Designing an antibody against a Streptomyces acyl carrier protein

How do you grip a surface where acidic side chains, small hydroxyl groups and exposed hydrophobic residues sit side by side? That is the problem this mostly helical site on a Streptomyces acyl carrier protein poses for an antibody Fv. Every structure and binding effect here is a computational prediction, with nothing measured experimentally.

Target: MTTATNAERRTQIKGIICDILEIEPSDMTGTSRFKEDHEADSMGAIEILSTLERTYGIDLDQSVLPRLVHLDAVVAVVDQAVADK

Starting antibody: VH: QVQLKESGPGLVAPSQSLSITCTVSGFSLTNYAVHWVRQPPGKGLEWLGVIWKSGSTNYNSALMSRLSINRDNSKSQVFLKLNSLQTDDTAIYYCARDKPKGPHRMDYWGQGTLVTVSA VL: DIQMTQSPASLSASVGETVTITCRASENIGNDLAWYQHKQGKSPQLLVYNADNLAEGVPSRFSGSGSGTQFSLKINSLQPEDFGSYYCQHIYDRPLTFGGGTKLEIK

The predicted pose of the binder on its target:
Amino acid sequence: MTTATNAERRTQIKGIICDILEIEPSDMTGTSRFKEDHEADSMGAIEILSTLERTYGIDLDQSVLPRLVHLDAVVAVVDQAVADK
Amino acid sequence: QVQLKESGPGLVAPSQSLSITCTVSGFSLTNYAVHWVRQPPGKGLEWLGVIWKSGSTNYNSALMSRLSINRDNSKSQVFLKLNSLQTDDTAIYYCARDKPKGPHRMDYWGQGTLVTVSA
Amino acid sequence: DIQMTQSPASLSASVGETVTITCRASENIGNDLAWYQHKQGKSPQLLVYNADNLAEGVPSRFSGSGSGTQFSLKINSLQPEDFGSYYCQHIYDRPLTFGGGTKLEIK
């Protein structure tokens, strides 16, 4: 139950991030920044990474954590990892 | 009132498995992460792992081949399992709640449960 | 793994003195640092989060400072109830490593 189209994946990823960070979906854009704009901290990024690995059955190297700065960056990381499976 | 309470076996033999239950009240596991931390006698605190509100987990890499964390949201319980016990797994084991929004922090802890691994 | 080097390992001080405990991270962790008090037979208690934010209910004689790799916990006007062990912990990345601890004995 983790396979999705690209459009469905972006929507699902946004929902996951907004749930984890407790952000209203209408307040988060593709480029609004988790830490600077939404009060997230480094553990929020860790939780997002862990949840996305479980959801999509992917293995994300922890070196990607600094890149998880907004929705578009997260989608790019996940799309790449799904493509590399 | 936020409370966490650990319940474990007390004494366990080497090579067996440890199971500890953390029972929580005053909050929902679907809204908060729970961490596990232990303290061996005379030593410092050691972070073991976390179960996030989504149900995903992260483990201390030193233990991750032997360690699993699971939960039952309907019973408000988090479970720690540690396999292939050694005597240096003797410790007080704690569960702690993690505040989910803003700066993360382990704000409420259980009282701890002593587990002794001895032949 | 990020290592947290805490000093001193033990410390004796008199009531009314000011003490400082330090914690050094092996790499830059920004302000992702917490301090805990742990008395024997009790649960750990959060004192400071985000390097310098005092947790709810913690007396104002406690303060945290630092960023990057160097952090301090300061206790002004030491009270008898302050004895025990103190730990720093980073929350920058997995594993969420604690420092080795500082045992504070009051004389």

Numbering is sequential along each chain. Antibody residues are marked heavy-chain or light-chain, and the residues they contact belong to the target. Each mutant is built on, and compared with, the best design so far.

Q: Heavy-chain G102 grazes target E39 and D41, light-chain I91 rests on M43, and light-chain R94 on I46 and Q62. Is heavy-chain G102H with light-chain I91Q and R94M a help, a hindrance, or neither?

A: Neither, really, by prediction, so the starting design stays. Heavy-chain H104 loses target D41, while heavy-chain R105 gains a salt bridge to it, perhaps an even trade.

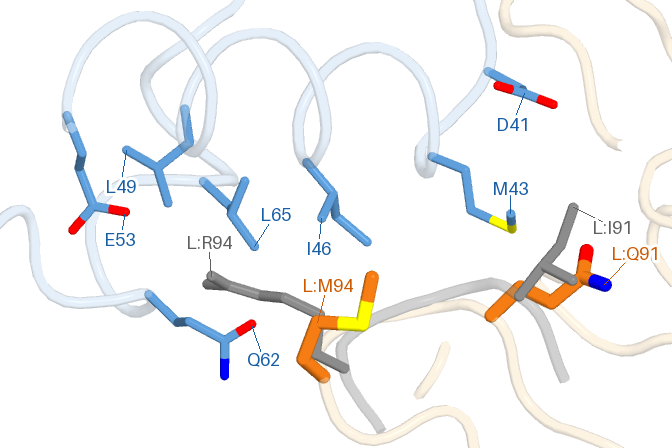
Light-chain R94M and I91Q near target M43, I46 and Q62, with old side chains gray, new ones orange and target residues blue. The close-ups each come from a single predicted structure, whose polar contacts are dashed; the description keeps to bonds found in a majority of the models.

Q: Heavy-chain N31 has no steady contact, heavy-chain W52 covers target M43, I46 and E47, and heavy-chain H104 hydrogen-bonds to D41. Would you expect heavy-chain N31T, W52Y and H104F to loosen the hold?

A: Yes, the predicted hold loosens greatly. No reliable pose emerges, so the contacts cannot say which substitution is responsible.

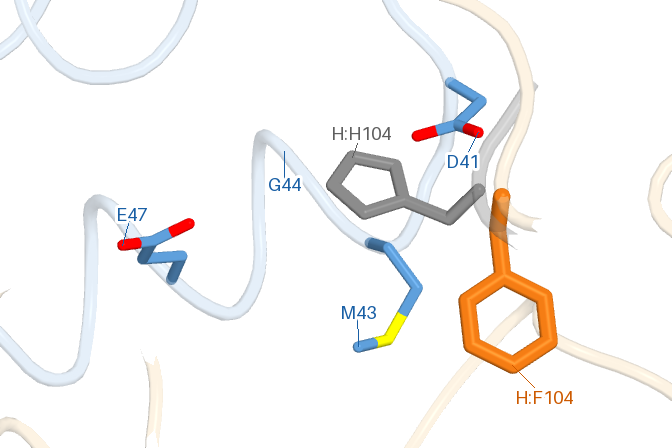
Heavy-chain H104F beside target D41 and M43.

Q: In CDR-H2, heavy-chain K53 touches target D19 and I20, heavy-chain S54 hydrogen-bonds to T51 and R54, and the heavy-chain T57 backbone to S50. Will the heavy-chain K53Y, S54A and T57Y mutant bind worse?

A: Yes, worse, as modelled. Heavy-chain Y53 bonds to target D19 and the S50 bond survives, but the alanine loses both of serine's bonds, which may contribute.

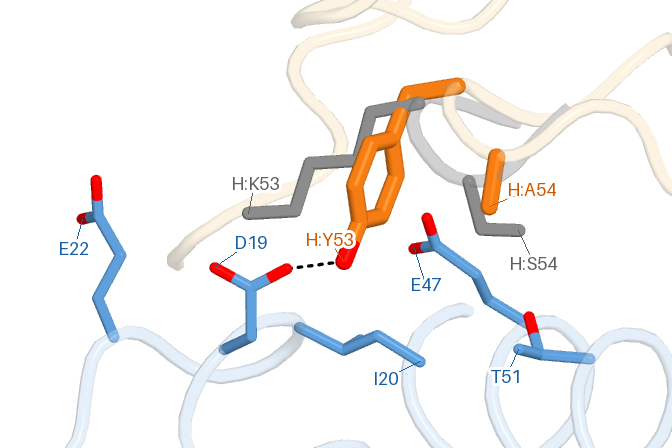
Heavy-chain K53Y and S54A near target D19, I20 and T51.

Q: Light-chain D93 skims target I46, Q62 and L65. What is your verdict on light-chain D93T plus heavy-chain K53F and S54G, again at the positions facing target D19 and T51?

A: A predicted hindrance. Threonine gains a hydrogen bond to target Q62, but those to D19 and T51 disappear. Removing lysine's positive charge from an acidic neighbourhood could hurt both this mutant and the previous one.

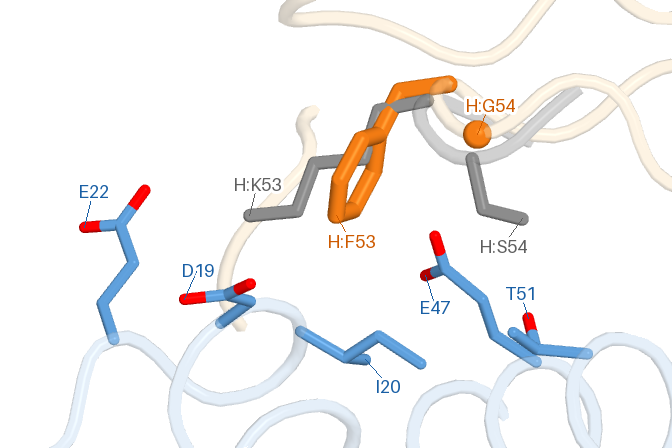
Heavy-chain K53F and S54G near target D19, E22 and T51.

Q: Heavy-chain S56 hydrogen-bonds to target S50, heavy-chain K101 leans on E22, and light-chain D32 bonds to S42. Would heavy-chain S56N and K101L with light-chain D32N weaken the grip?

A: Yes, the computed grip is far weaker. Heavy-chain N56 bonds to target T51 and R54 while its neighbours lose bonds to those residues, possibly disturbing CDR-H2. The other substitutions keep their partners but could share the blame.

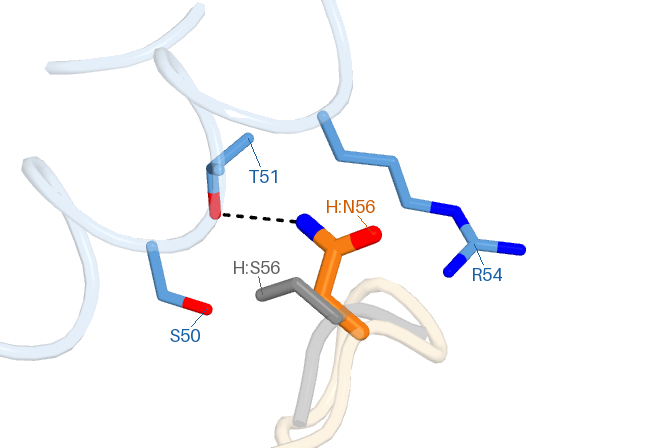
Heavy-chain S56N with target S50, T51 and R54.

Q: Besides its hydrogen bond, heavy-chain S56 lies against target S50 and R54. Is heavy-chain S56V alone going to bind worse?

A: No, it is predicted to bind better and becomes the best design so far. Valine keeps both packing contacts, although serine's hydrogen bond and two neighbouring ones go. A compact nonpolar group may suit this helix face better than a hydroxyl, which is costly to strip of water.

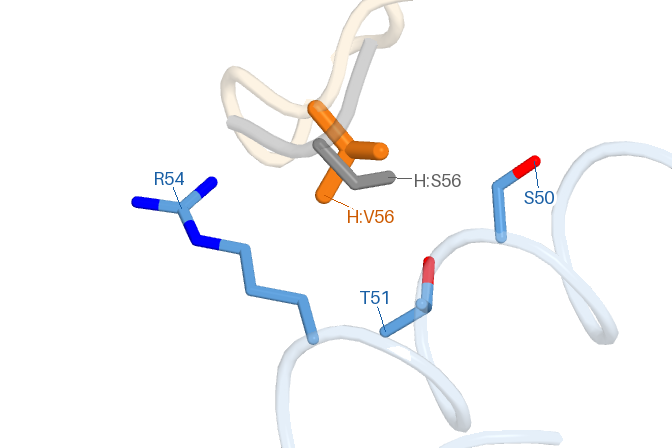
Heavy-chain S56V with target S50, T51 and R54.

Q: Heavy-chain V56 now sits on target S50 and R54, while heavy-chain D98 and light-chain L96 brush M43. Do heavy-chain V56I and D98R with light-chain L96D help, hinder, or neither?

A: They hinder predicted binding severely, leaving no dependable pose. New charges near the greasy target M43 are plausible culprits, but no substitution is isolated.

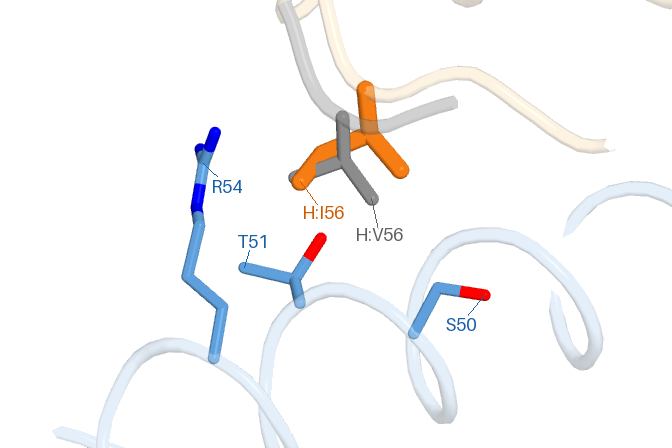
Heavy-chain V56I with target S50, T51 and R54.

Q: In CDR-H3, heavy-chain H104 bonds to target D41 through both backbone and side chain, and touches M43. Would you expect heavy-chain H104Y to loosen the hold?

A: Yes, the modelled hold loosens sharply. Tyrosine finds no steady contact. Its larger ring probably cannot reproduce histidine's bonding geometry, and the earlier phenylalanine has no side-chain donor at all.

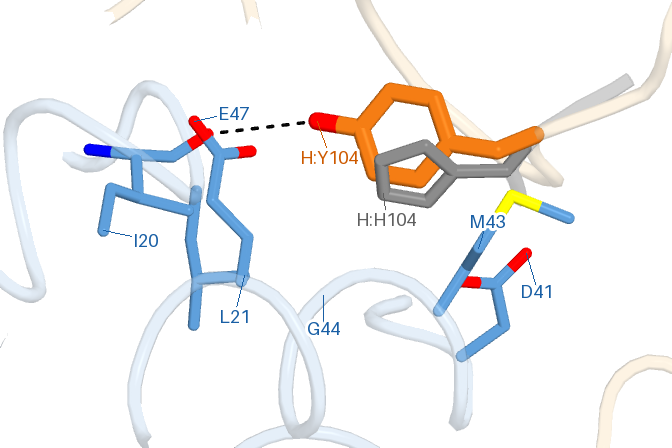
Heavy-chain H104Y near target D41, M43 and G44.

Q: Heavy-chain W52, in CDR-H2, spans target M43, I46 and E47. Will the heavy-chain W52M mutant bind worse?

A: Yes, far worse, by prediction. Methionine reaches target M43 and E47 but misses I46, suggesting that a flexible chain cannot replace tryptophan's broad, flat ring.

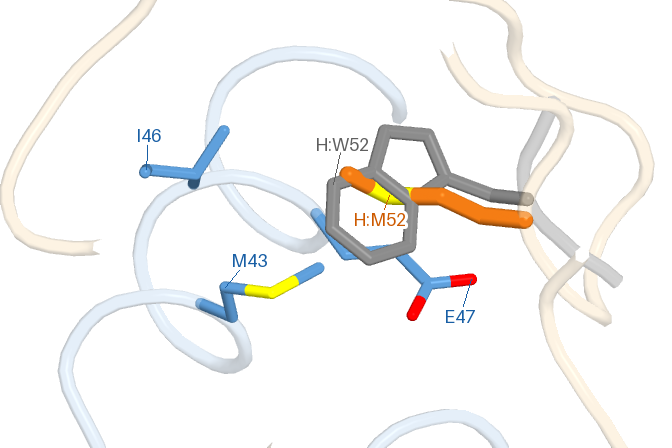
Heavy-chain W52M against target M43, I46 and E47.

Q: Beside that tryptophan, heavy-chain K53 now forms a salt bridge with target E22, and heavy-chain N58 hydrogen-bonds to S50. What is your verdict on heavy-chain W52Y, K53R and N58T?

A: A hindrance, as computed. Arginine keeps the salt bridge and threonine the hydrogen bond, but tyrosine touches only target E47. Lost coverage of M43 and I46 seems the likeliest cause.

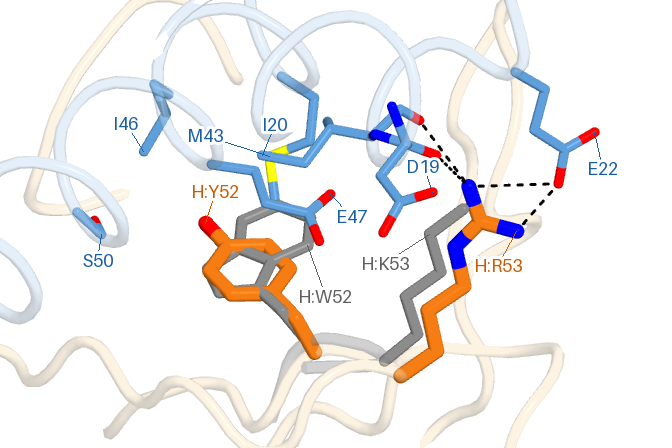
Heavy-chain K53R and W52Y near target E22, M43, I46 and E47.

Q: Would heavy-chain N58Y, replacing the asparagine bonded to target S50, weaken the grip?

A: Yes, the predicted grip is much weaker. Tyrosine leaves target S50 for I46 and Q62, while light-chain R94 loses I46. The bulky ring may crowd CDR-L3.

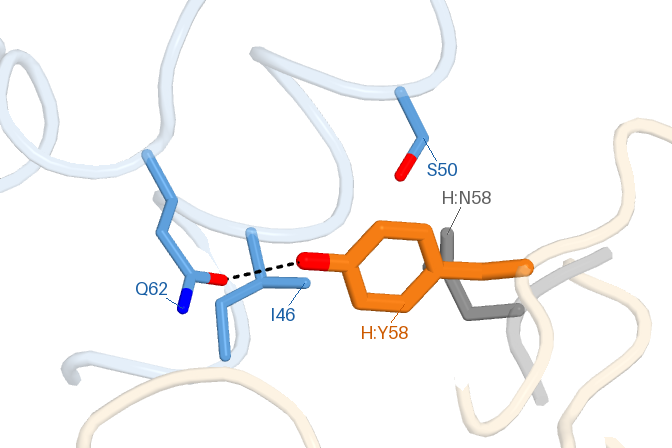
Heavy-chain N58Y among target I46, S50 and Q62.

Q: In CDR-L3, light-chain Y92 grazes target S42, I46 and P66, while light-chain D93 and R94 both hydrogen-bond to Q62, the arginine also touching I46. Is the light-chain Y92F, D93V and R94N mutant going to bind worse?

A: No, better, as modelled, and all three substitutions carry forward. Valine settles against target L65, asparagine keeps the backbone bond to Q62, and phenylalanine stays peripheral. The new hydrophobic contact may help, though the credit belongs to the set.

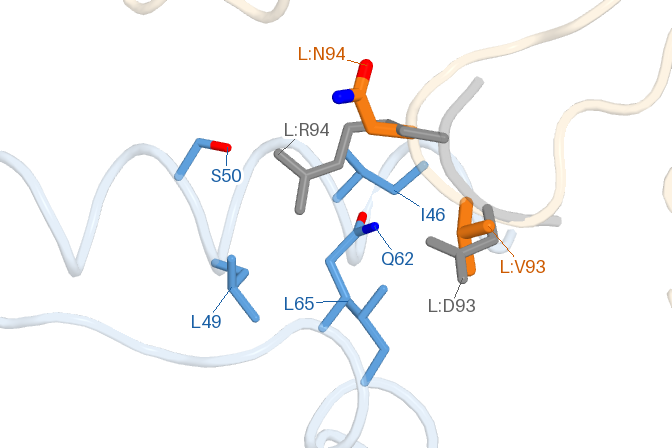
Light-chain R94N and D93V near target I46, Q62 and L65.

Q: Light-chain D32, in CDR-L1, hydrogen-bonds to target S42. Is light-chain D32Y a help, a hindrance, or neither?

A: A large predicted hindrance, with no trustworthy pose. A ring may simply not fit where the short aspartate meets the serine.

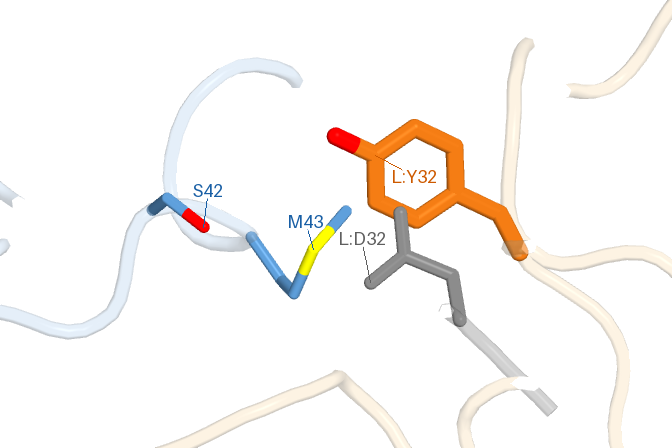
Light-chain D32Y beside target S42 and M43.

Q: Would you expect light-chain D32F, replacing that same partner of target S42, to loosen the hold?

A: Yes, the computed hold is far looser, and the pose is again uncertain. Both rings fare badly, which points to bulk or the loss of aspartate rather than tyrosine's hydroxyl.

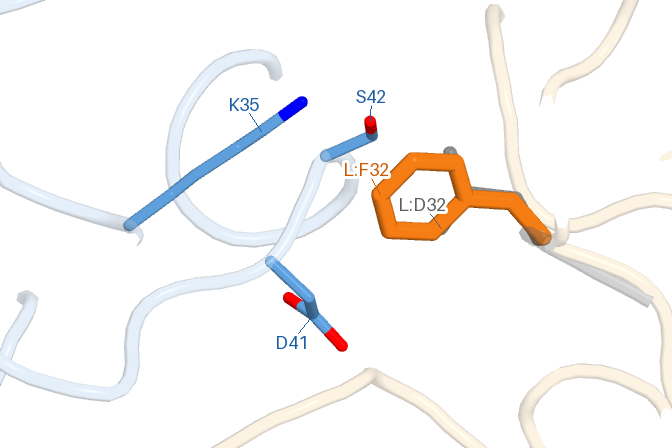
Light-chain D32F, laid onto the earlier design's pose, near target K35, D41 and S42.

Q: Heavy-chain N58 still hydrogen-bonds to target S50. Will the heavy-chain N58L mutant bind worse?

A: No, predicted binding improves, and the substitution stays. Leucine only brushes target I46 and S50, heavy-chain W52 gains contact with S50, and contacts with I20 and R54 are lost. This does not clearly explain the gain, though leucine may offer nonpolar surface without tyrosine's bulk.

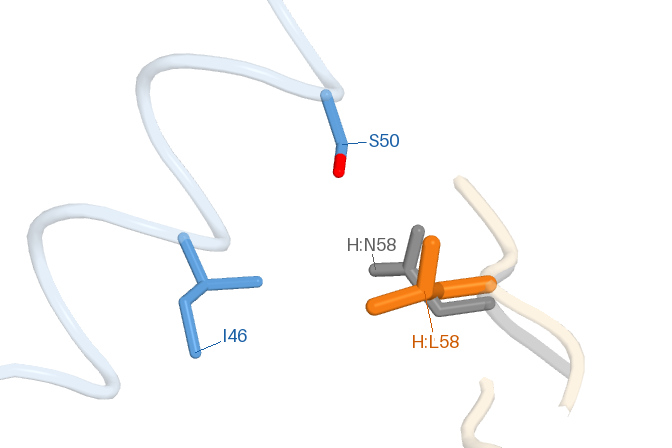
Heavy-chain N58L beside target I46 and S50.

The best design overall combines heavy-chain S56V and N58L with light-chain Y92F, D93V and R94N. It has a confidently modelled interface and is predicted to bind far better than the start.

Final antibody: VH: QVQLKESGPGLVAPSQSLSITCTVSGFSLTNYAVHWVRQPPGKGLEWLGVIWKSGVTLYNSALMSRLSINRDNSKSQVFLKLNSLQTDDTAIYYCARDKPKGPHRMDYWGQGTLVTVSA VL: DIQMTQSPASLSASVGETVTITCRASENIGNDLAWYQHKQGKSPQLLVYNADNLAEGVPSRFSGSGSGTQFSLKINSLQPEDFGSYYCQHIFVNPLTFGGGTKLEIK

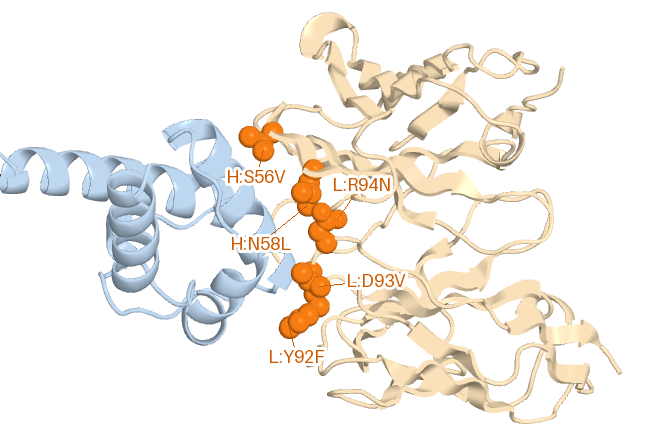
The final complex, with the target pale blue, the antibody pale orange and side chains that differ from the start as orange spheres.

What does this target want? The predictions favor three anchors: the broad ring of heavy-chain W52 over target I46 and E47, heavy-chain H104 bonded to D41, and the short, polar light-chain D32 bonded to S42. Around them, light-chain I91 and L96 cover target M43, and the positive heavy-chain K53 pairs with E22, although these positions are only tested alongside other substitutions.

The predictions also favor modest aliphatic side chains near target S50, namely valine at heavy-chain 56 and leucine at heavy-chain 58, even at the cost of hydrogen bonds. Light-chain F92, V93 and N94 are favored as a group, reaching target L65 while keeping a backbone bond to Q62. The changes to avoid, by these predictions, are shrinking the tryptophan, putting aromatic rings at light-chain 32 or tyrosine at heavy-chain 58 or 104, and, less certainly, placing new charges beside target M43.